Mutating a Minibinder Against a TetR/AcrR Family Regulator

The surface covered by the binder was a short stretch of the target, made up of helical segments and the loop between them, with hydrophobic side chains flanked by arginines. The target was a TetR/AcrR family transcriptional regulator C-terminal domain-containing protein from Actinomycetes, and the binder was a 64-residue helical miniprotein. All structures and effects on binding described here were computed, and none was tested by experiment.

Target sequence: MAGGWRPRLEVWARACWEEYRRRPWMVAATGMRRQLMGPRQLAWLDSAFAALSDTGLAYAQQHAAFLLLVGHVRGLAQQLVDDDEEGREEWNRLTADVWARHGDRFPALTAAIAGGAFAPRAGDPLDFGLERILDGVAAQIERG

Starting binder sequence: MVLERMEALYASTDSEVTAEDAQDLIDDYEDFMEAQGGEPNPIIEEYFRKKLDILLDYVRKAAR

Predicted complex (target, then binder):
């Protein structure tokens, strides 16, 4: 059963990501201060624990892994919700003013921009963080 | 009650996506109610009222 947890957790995280992409309003709806857990929500949480149940991870570590995955997915999904054109234009203008006046003070950022850090990229934005999180979970399971 | 509001959204929208979202809220609400024996609960009512308000805000922004 040793290799089964990773594909299962990957499918679980990608399903989460797809649901938020289709329904961006759910980022706010699932971020409410007092989340209630009904039957559907409990089933979804249970499937996440089932994926890690045979790995030897402590339950607190299993929960922490889910928090990392959900946090990554929600962070990406929030960018879809924050597409406020008026606010983005003002933010871009203010940032450009700071850059024009003080860019010499930020050499790492300047190098990153020149190196394409903010250029459009092919591929799913979920992938890098997902693989890094799952690599870390795998390493923790090996220490077990 | 929040159920009537969710049903009103379902009935009044011409967006298939919004109708699906409204139906999902109704189904989830009914699952909560069934799990609690079917009696109205102010905590559940407020919870779904807040979720519906979030959906309605999103629908209004998408219409602009």
């Amino acid at each position: 059963m040793a290799g089964g947890w990773r594909p299962r957790l990957e499918v679980w995280a990608r399903a989460c990501w797809e649901e938020y992409r289709r329904r961006p309003w759910m980022v706010a709806a699932t971020g409410m201060r007092r989340q209630l857990m009904g039957p559907r929500q409990l089933a979804w949480l249970d499937s996440a624990f089932a994926a890690l149940s045979d790995t030897g991870l402590a339950y607190a570590q299993q929960h922490a892994a889910f928090l990392l995955l959900v946090g990554h997915v929600r962070g990406l999904a929030q960018q879809l919700v924050d597409d406020d054109e008026e606010g983005r234009e003002e933010w871009n203008r203010l940032t450009a003013d700071v850059w024009a006046r003080h860019g010499d003070r930020f050499p790492a950022l300047t190098a990153a921009i020149a190196g394409g850090a903010f250029a459009p990229r092919a591929g799913d934005p979920l992938d890098f963080g997902l693989e890094r999180i799952l690599d870390g979970v795998a390493a923790q399971i090996e220490r077990g | 009650m929040v159920l009537e509001r969710m049903e009103a959204l379902y009935a009044s929208t011409d967006s298939e996506v919004t109708a699906e979202d409204a139906q999902d809220l109704i189904d989830d609400y009914e699952d909560f109610m069934e799990a609690q024996g079917g009696e109205p609960n102010p905590i559940i009512e407020e919870y779904f009222r807040k979720k519906l308000d979030i959906l309605l805000d999103y629908v209004r922004k998408a219409a602009r």

In the starting model, acidic residues on the binder's second helix faced target R23 and R40, while its third helix lay along target W25, M32 and L36. Each variant was made from, and compared with, the best design so far, called the parent sequence.

1. Bearing the L55->N mutation, the binder was predicted to bind the target far less strongly. Binder L55, in the third helix, had packed against target W25, and the variant could not be placed reliably on the target. A small polar amide is probably a poor substitute for leucine beside an indole ring. The parent sequence was kept.

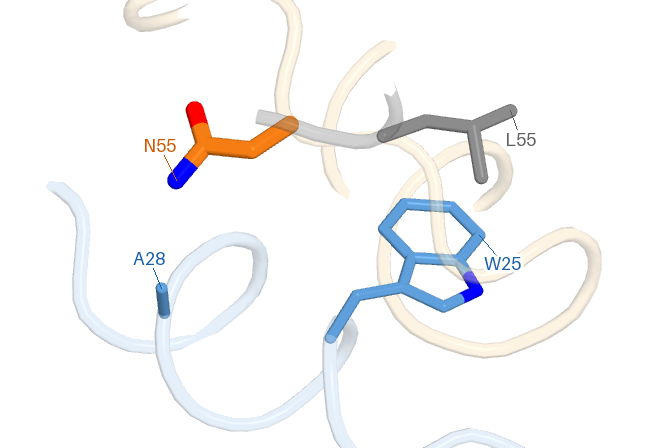
L55->N, overlaid on the earlier design's pose near target W25 and A28, with the old side chain gray, the new one orange and target residues blue. Only one of the repeated predictions is pictured each time, with dashes for its possible hydrogen bonds; a bond that most other predictions lack is treated as absent in the text.

2. When E20->L/I54->M/Y58->G was assessed, the binder fell far short of the parent sequence in predicted binding and was discarded. Binder E20 had only grazed target R23, but I54 had covered target W25, A28, A29 and M32, and Y58 had rested on target P24 and W25. No dependable bound arrangement emerged. Glycine removes the aromatic ring and tends to destabilize helices, making it a plausible cause, although the mutations were not separated.

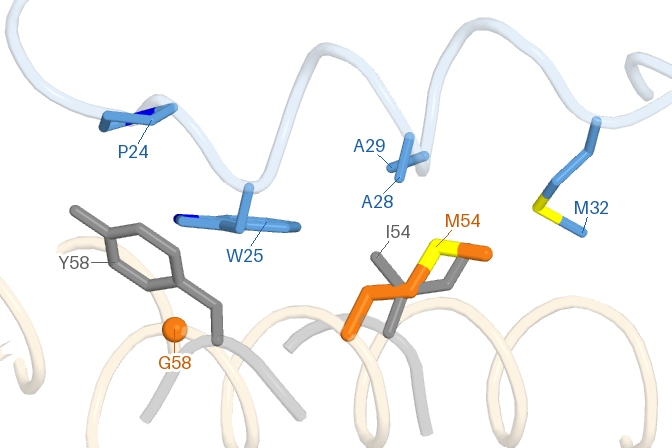
I54->M and Y58->G beside target P24, W25, A28, A29 and M32.

3. D31->L/Y47->W counted as a loss for predicted binding and was dropped. Binder L31 still touched target P39 but could not form the aspartate's salt bridge to target R40. Binder W47 kept the packing on target M32, Q35 and L36, but exchanged the tyrosine's hydrogen bonds to Q35 and the L36 backbone for one to the R34 backbone. Binder D24 gained a salt bridge to target R40, while binder L25 and D28 lost contacts. The bulkier ring may have shifted the fit, but neither mutation could be blamed alone.

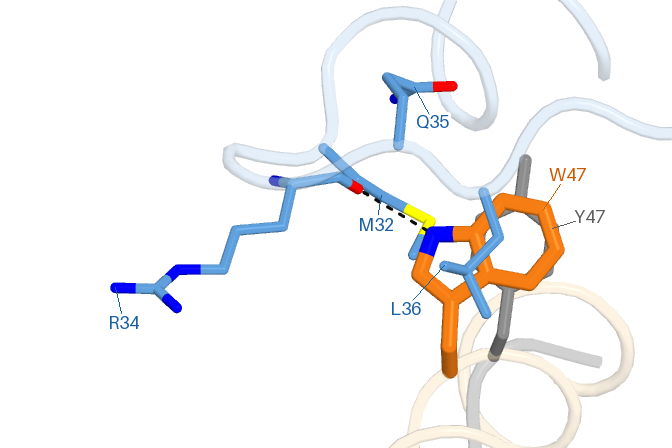
Y47->W beside target M32, R34, Q35 and L36.

4. Modeled binding with Y47->F/K51->M/I54->E worsened, so the parent sequence stayed. Lacking a hydroxyl, binder F47 lost the hydrogen bonds to target Q35 and L36. Binder position 51 moved from target M32 to W25, M26 and A29, and E54 touched target A28 and A29 but no longer W25 or M32. Binder D27 also lost its salt bridge to target R40. Both the missing hydrogen bonds and the new charge on a hydrophobic patch could have contributed.

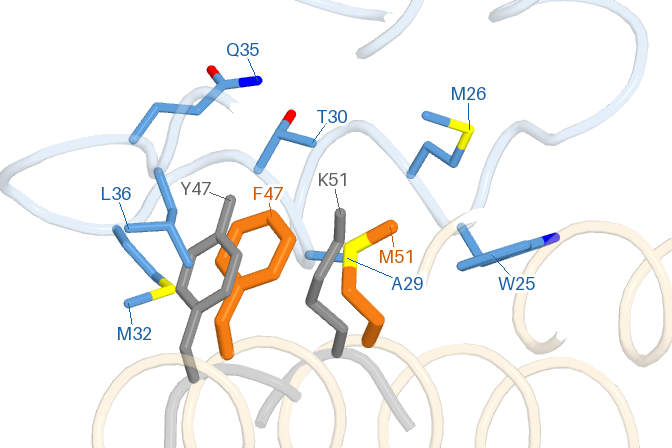
Y47->F and K51->M among target W25, M26, A29, T30, M32, Q35 and L36.

5. Predicted binding strength for the D21->E variant seemed lower than for the parent sequence, which was retained. Binder D21, in the second helix, had formed a salt bridge with target R23 while packing on and hydrogen-bonding to target W25. Glutamate kept the W25 interactions but merely packed against R23, and a new salt bridge from binder D28 to target R40 did not compensate. The extra methylene probably misplaced the carboxylate.

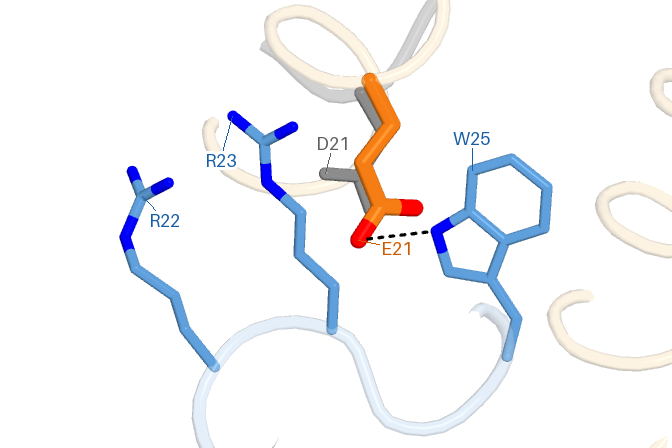
D21->E beside target R22, R23 and W25.

6. Bearing Y47->N, the binder was expected to bind more strongly, and this variant became the parent sequence. The asparagine gave up the tyrosine's packing on target M32 and hydrogen bond to Q35, but bonded to the backbone of both target R34 and L36. Binder K51 now reached the L36 backbone too, and the salt bridge to target R40 passed from binder D27 to D24. A short amide, able to donate and accept hydrogen bonds, apparently suited this loop better than the aromatic rings tried.

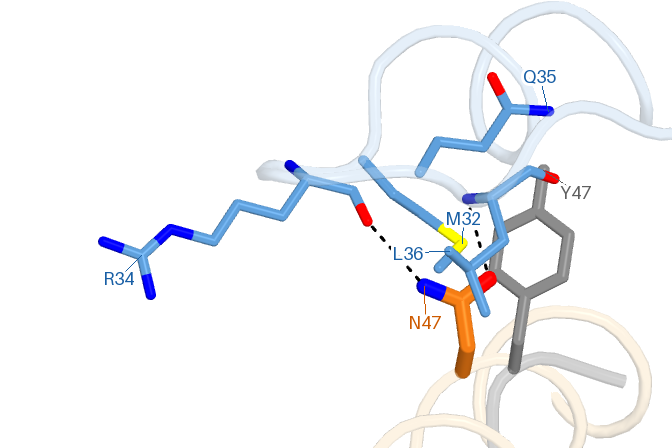
Y47->N beside target M32, R34, Q35 and L36.

7. On assessment, V17->Q/I43->F outperformed the parent sequence in predicted binding and replaced it. Binder I43 had hardly reached target L36, whereas the larger phenylalanine packed against both R34 and L36. Binder position 17 stayed at the margin, the valine brushing target R23 and the glutamine R22 and R23. The added packing offered the more evident explanation, though neither mutation was tried alone.

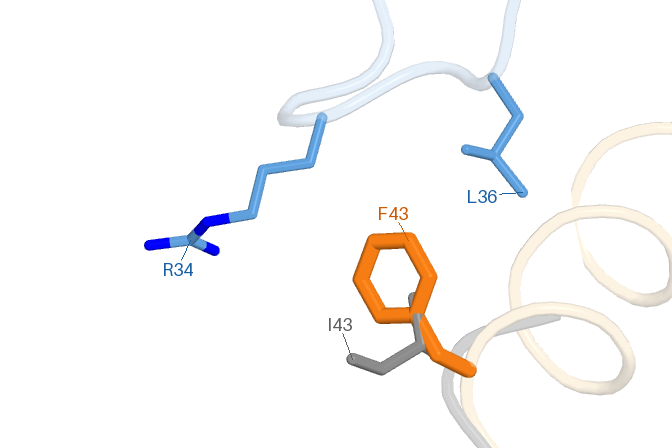
I43->F beside target R34 and L36.

8. D24->N/D31->I/V59->L was a win for predicted binding and became the parent sequence. Binder N24 gave up the aspartate's salt bridges to target R23 and R40 but held R40 through packing and hydrogen bonds. Binder I31 packed on target P39, which D31 by then scarcely touched, while position 59 had no lasting target contact before or after. Binder Q17 also gained a hydrogen bond to the target R22 backbone, and binder D28 packed on target G38. A closer overall fit may have outweighed the lost charge pairs, but the credit could not be divided.

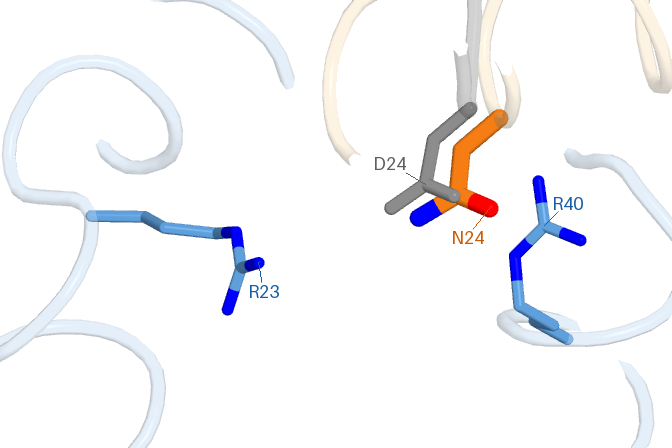
D24->N beside target R23 and R40.

9. Computed binding with E16->P held, and the mutation was not adopted. Neither residue made a persistent target contact. Proline was perhaps tolerated because binder position 16 lies near the start of the second helix, where it disrupts least.

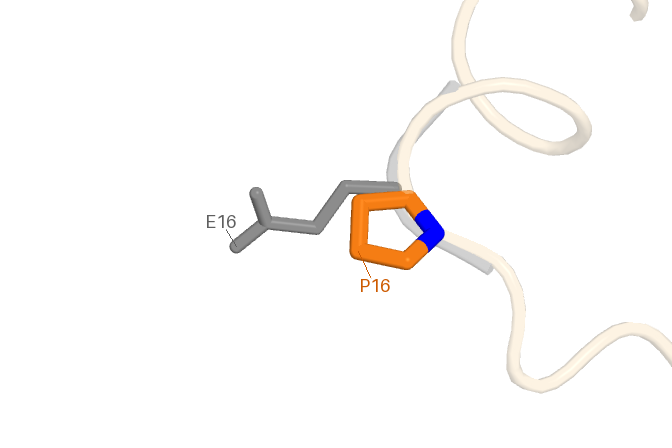
E16->P, with no target residue close enough to draw.

10. Predicted binding strength for Y10->K/R64->Q seemed level with that of the parent sequence, which was kept. These binder positions, in the first helix and at the C terminus, lay outside the interface before and after mutation.

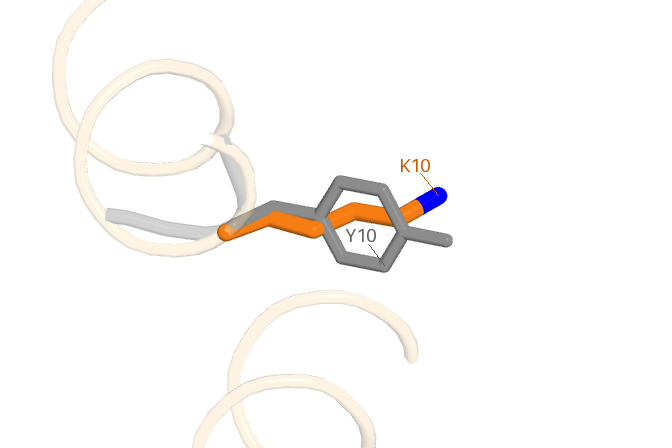
Y10->K, with no target residue near enough to show.

11. Bearing F32->Q, the binder was predicted to bind less strongly, and the variant was set aside. Binder F32, in the second helix, had packed against target L36 and M37, whereas glutamine reached only L36. This hydrophobic part of the target loop probably needed the broad nonpolar ring.

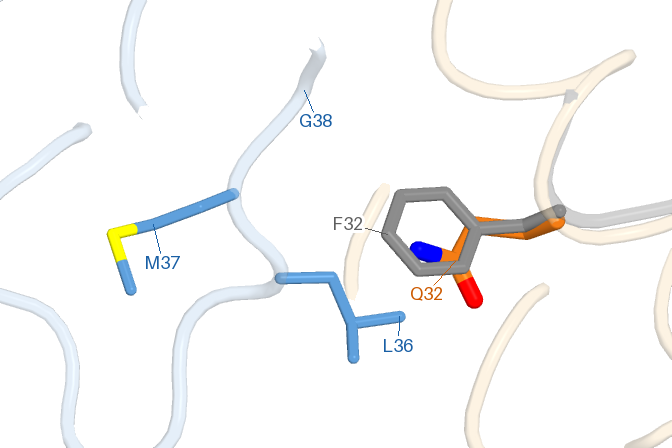
F32->Q beside target L36, M37 and G38.

12. When E16->P/K61->R/R64->Q was assessed, the binder performed like the parent sequence in the model and did not replace it. Binder positions 16 and 64 remained clear of the target. Binder R61, unlike the lysine, just reached target D82, apparently too lightly to matter.

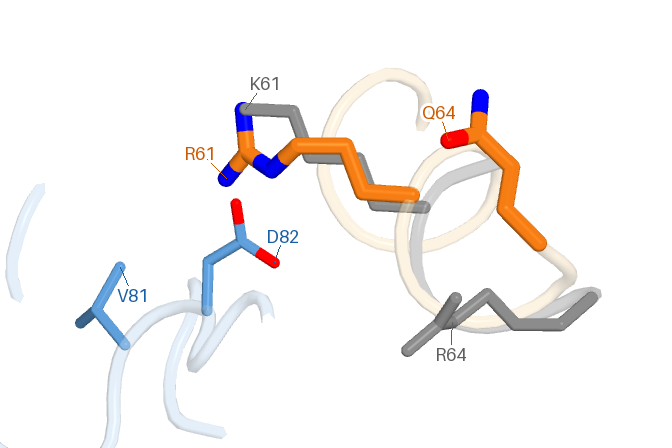
K61->R and R64->Q, shown with target V81 and D82.

13. E7->R was neutral for predicted binding and was not carried forward. The charge reversal lay in the binder's first helix, away from the interface. Binder D28 lost its packing on target G38 without evident cost.

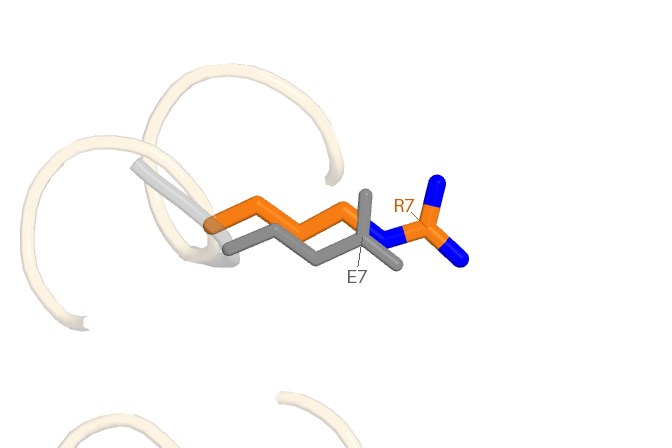
E7->R, with no target residue in drawing range.

14. Modeled binding with E7->R/K61->R/R64->Q held, leaving the parent sequence in place. None of these binder positions engaged the target consistently. The brush between binder R61 and target D82 did not recur, suggesting that it had been incidental.

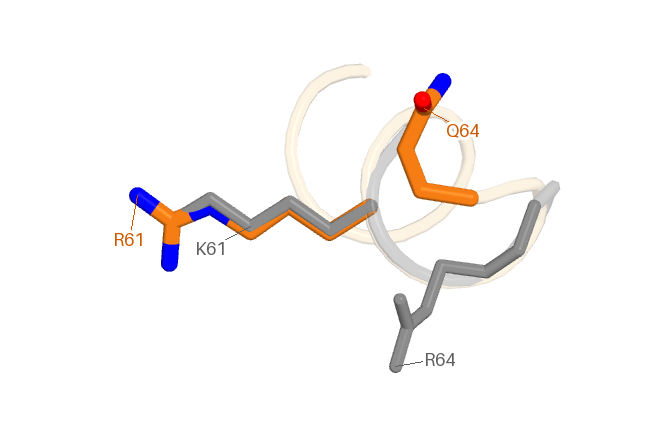
K61->R and R64->Q, with no target residue close enough to draw.

15. Predicted binding strength for M6->L/Q36->N seemed unchanged, and the parent sequence stood. These conservative mutations, in the binder's first and second helices, neither removed nor created a stable target contact.

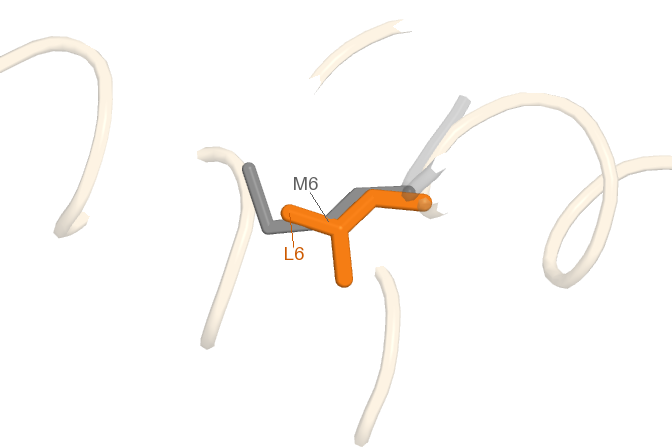
M6->L, with no target residue near enough to show.

16. Bearing I31->A, the binder was expected to bind about as strongly as the parent sequence, which was retained. Alanine still packed on target P39, although binder Q17 lost its packing on target R23. A methyl group seemed sufficient here, so the bulk of isoleucine was unlikely to explain the gain in variant 8.

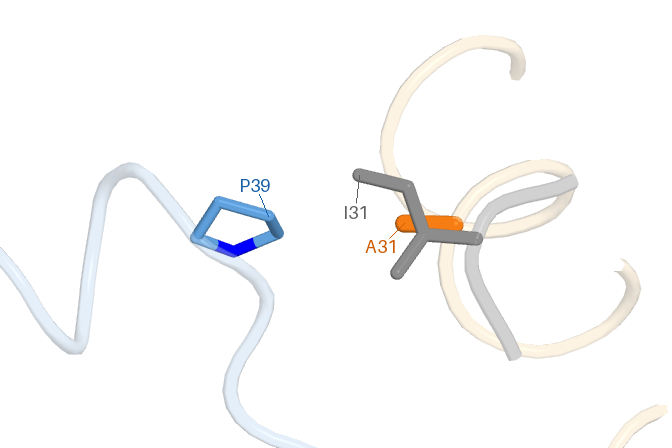
I31->A beside target P39.

17. On assessment, A62->Q matched the parent sequence in predicted binding and was not adopted. Binder position 62, late in the third helix, offered neither side chain a regular partner on the target.

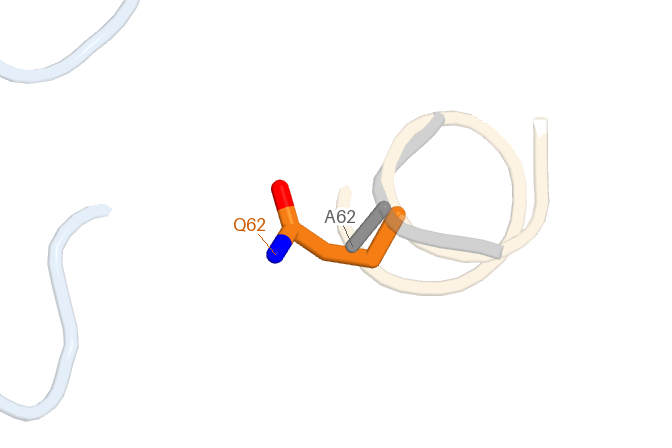
A62->Q, with no target residue in drawing range.

The best design overall was variant 8, which carried V17->Q/D24->N/D31->I/I43->F/Y47->N/V59->L relative to the start. Its predicted binding was far better than that of the starting binder, and its interface was modeled with confidence.

Final binder sequence: MVLERMEALYASTDSEQTAEDAQNLIDDYEIFMEAQGGEPNPFIEENFRKKLDILLDYLRKAAR

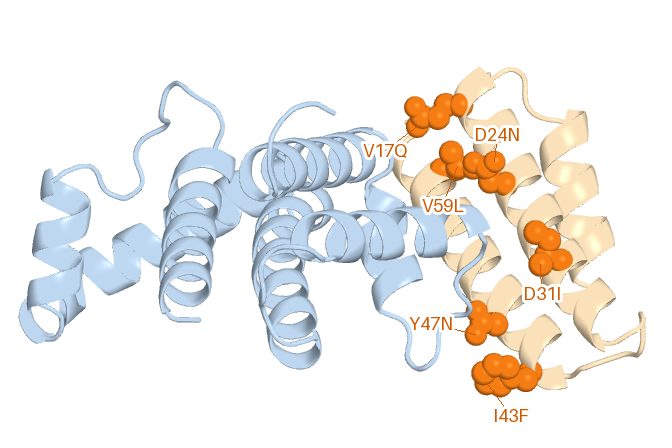
The whole final complex, with the target pale blue, the binder pale orange and side chains that differ from the start as orange spheres.

The predictions favored a binder that covered target W25 and its neighbors with hydrophobic side chains, supplied by binder I54, L55 and Y58. Along the target loop, they favored nonpolar packing on L36 and M37, from binder F32 and probably F43, together with backbone hydrogen bonds from the short amide of binder N47, joined by K51. Target R23 and W25 were better served by aspartate than glutamate at binder position 21. Target R40 accommodated binder N24 and D28, and either isoleucine or alanine at binder position 31 sufficed for target P39.

The predictions argued against polar replacements at binder positions 32 and 55 and against a return to aromatic rings at 47. Glutamate at 54 and glycine at 58 also looked unfavorable, though each appeared only in combination. The mutations tried solely outside the interface brought no predicted benefit.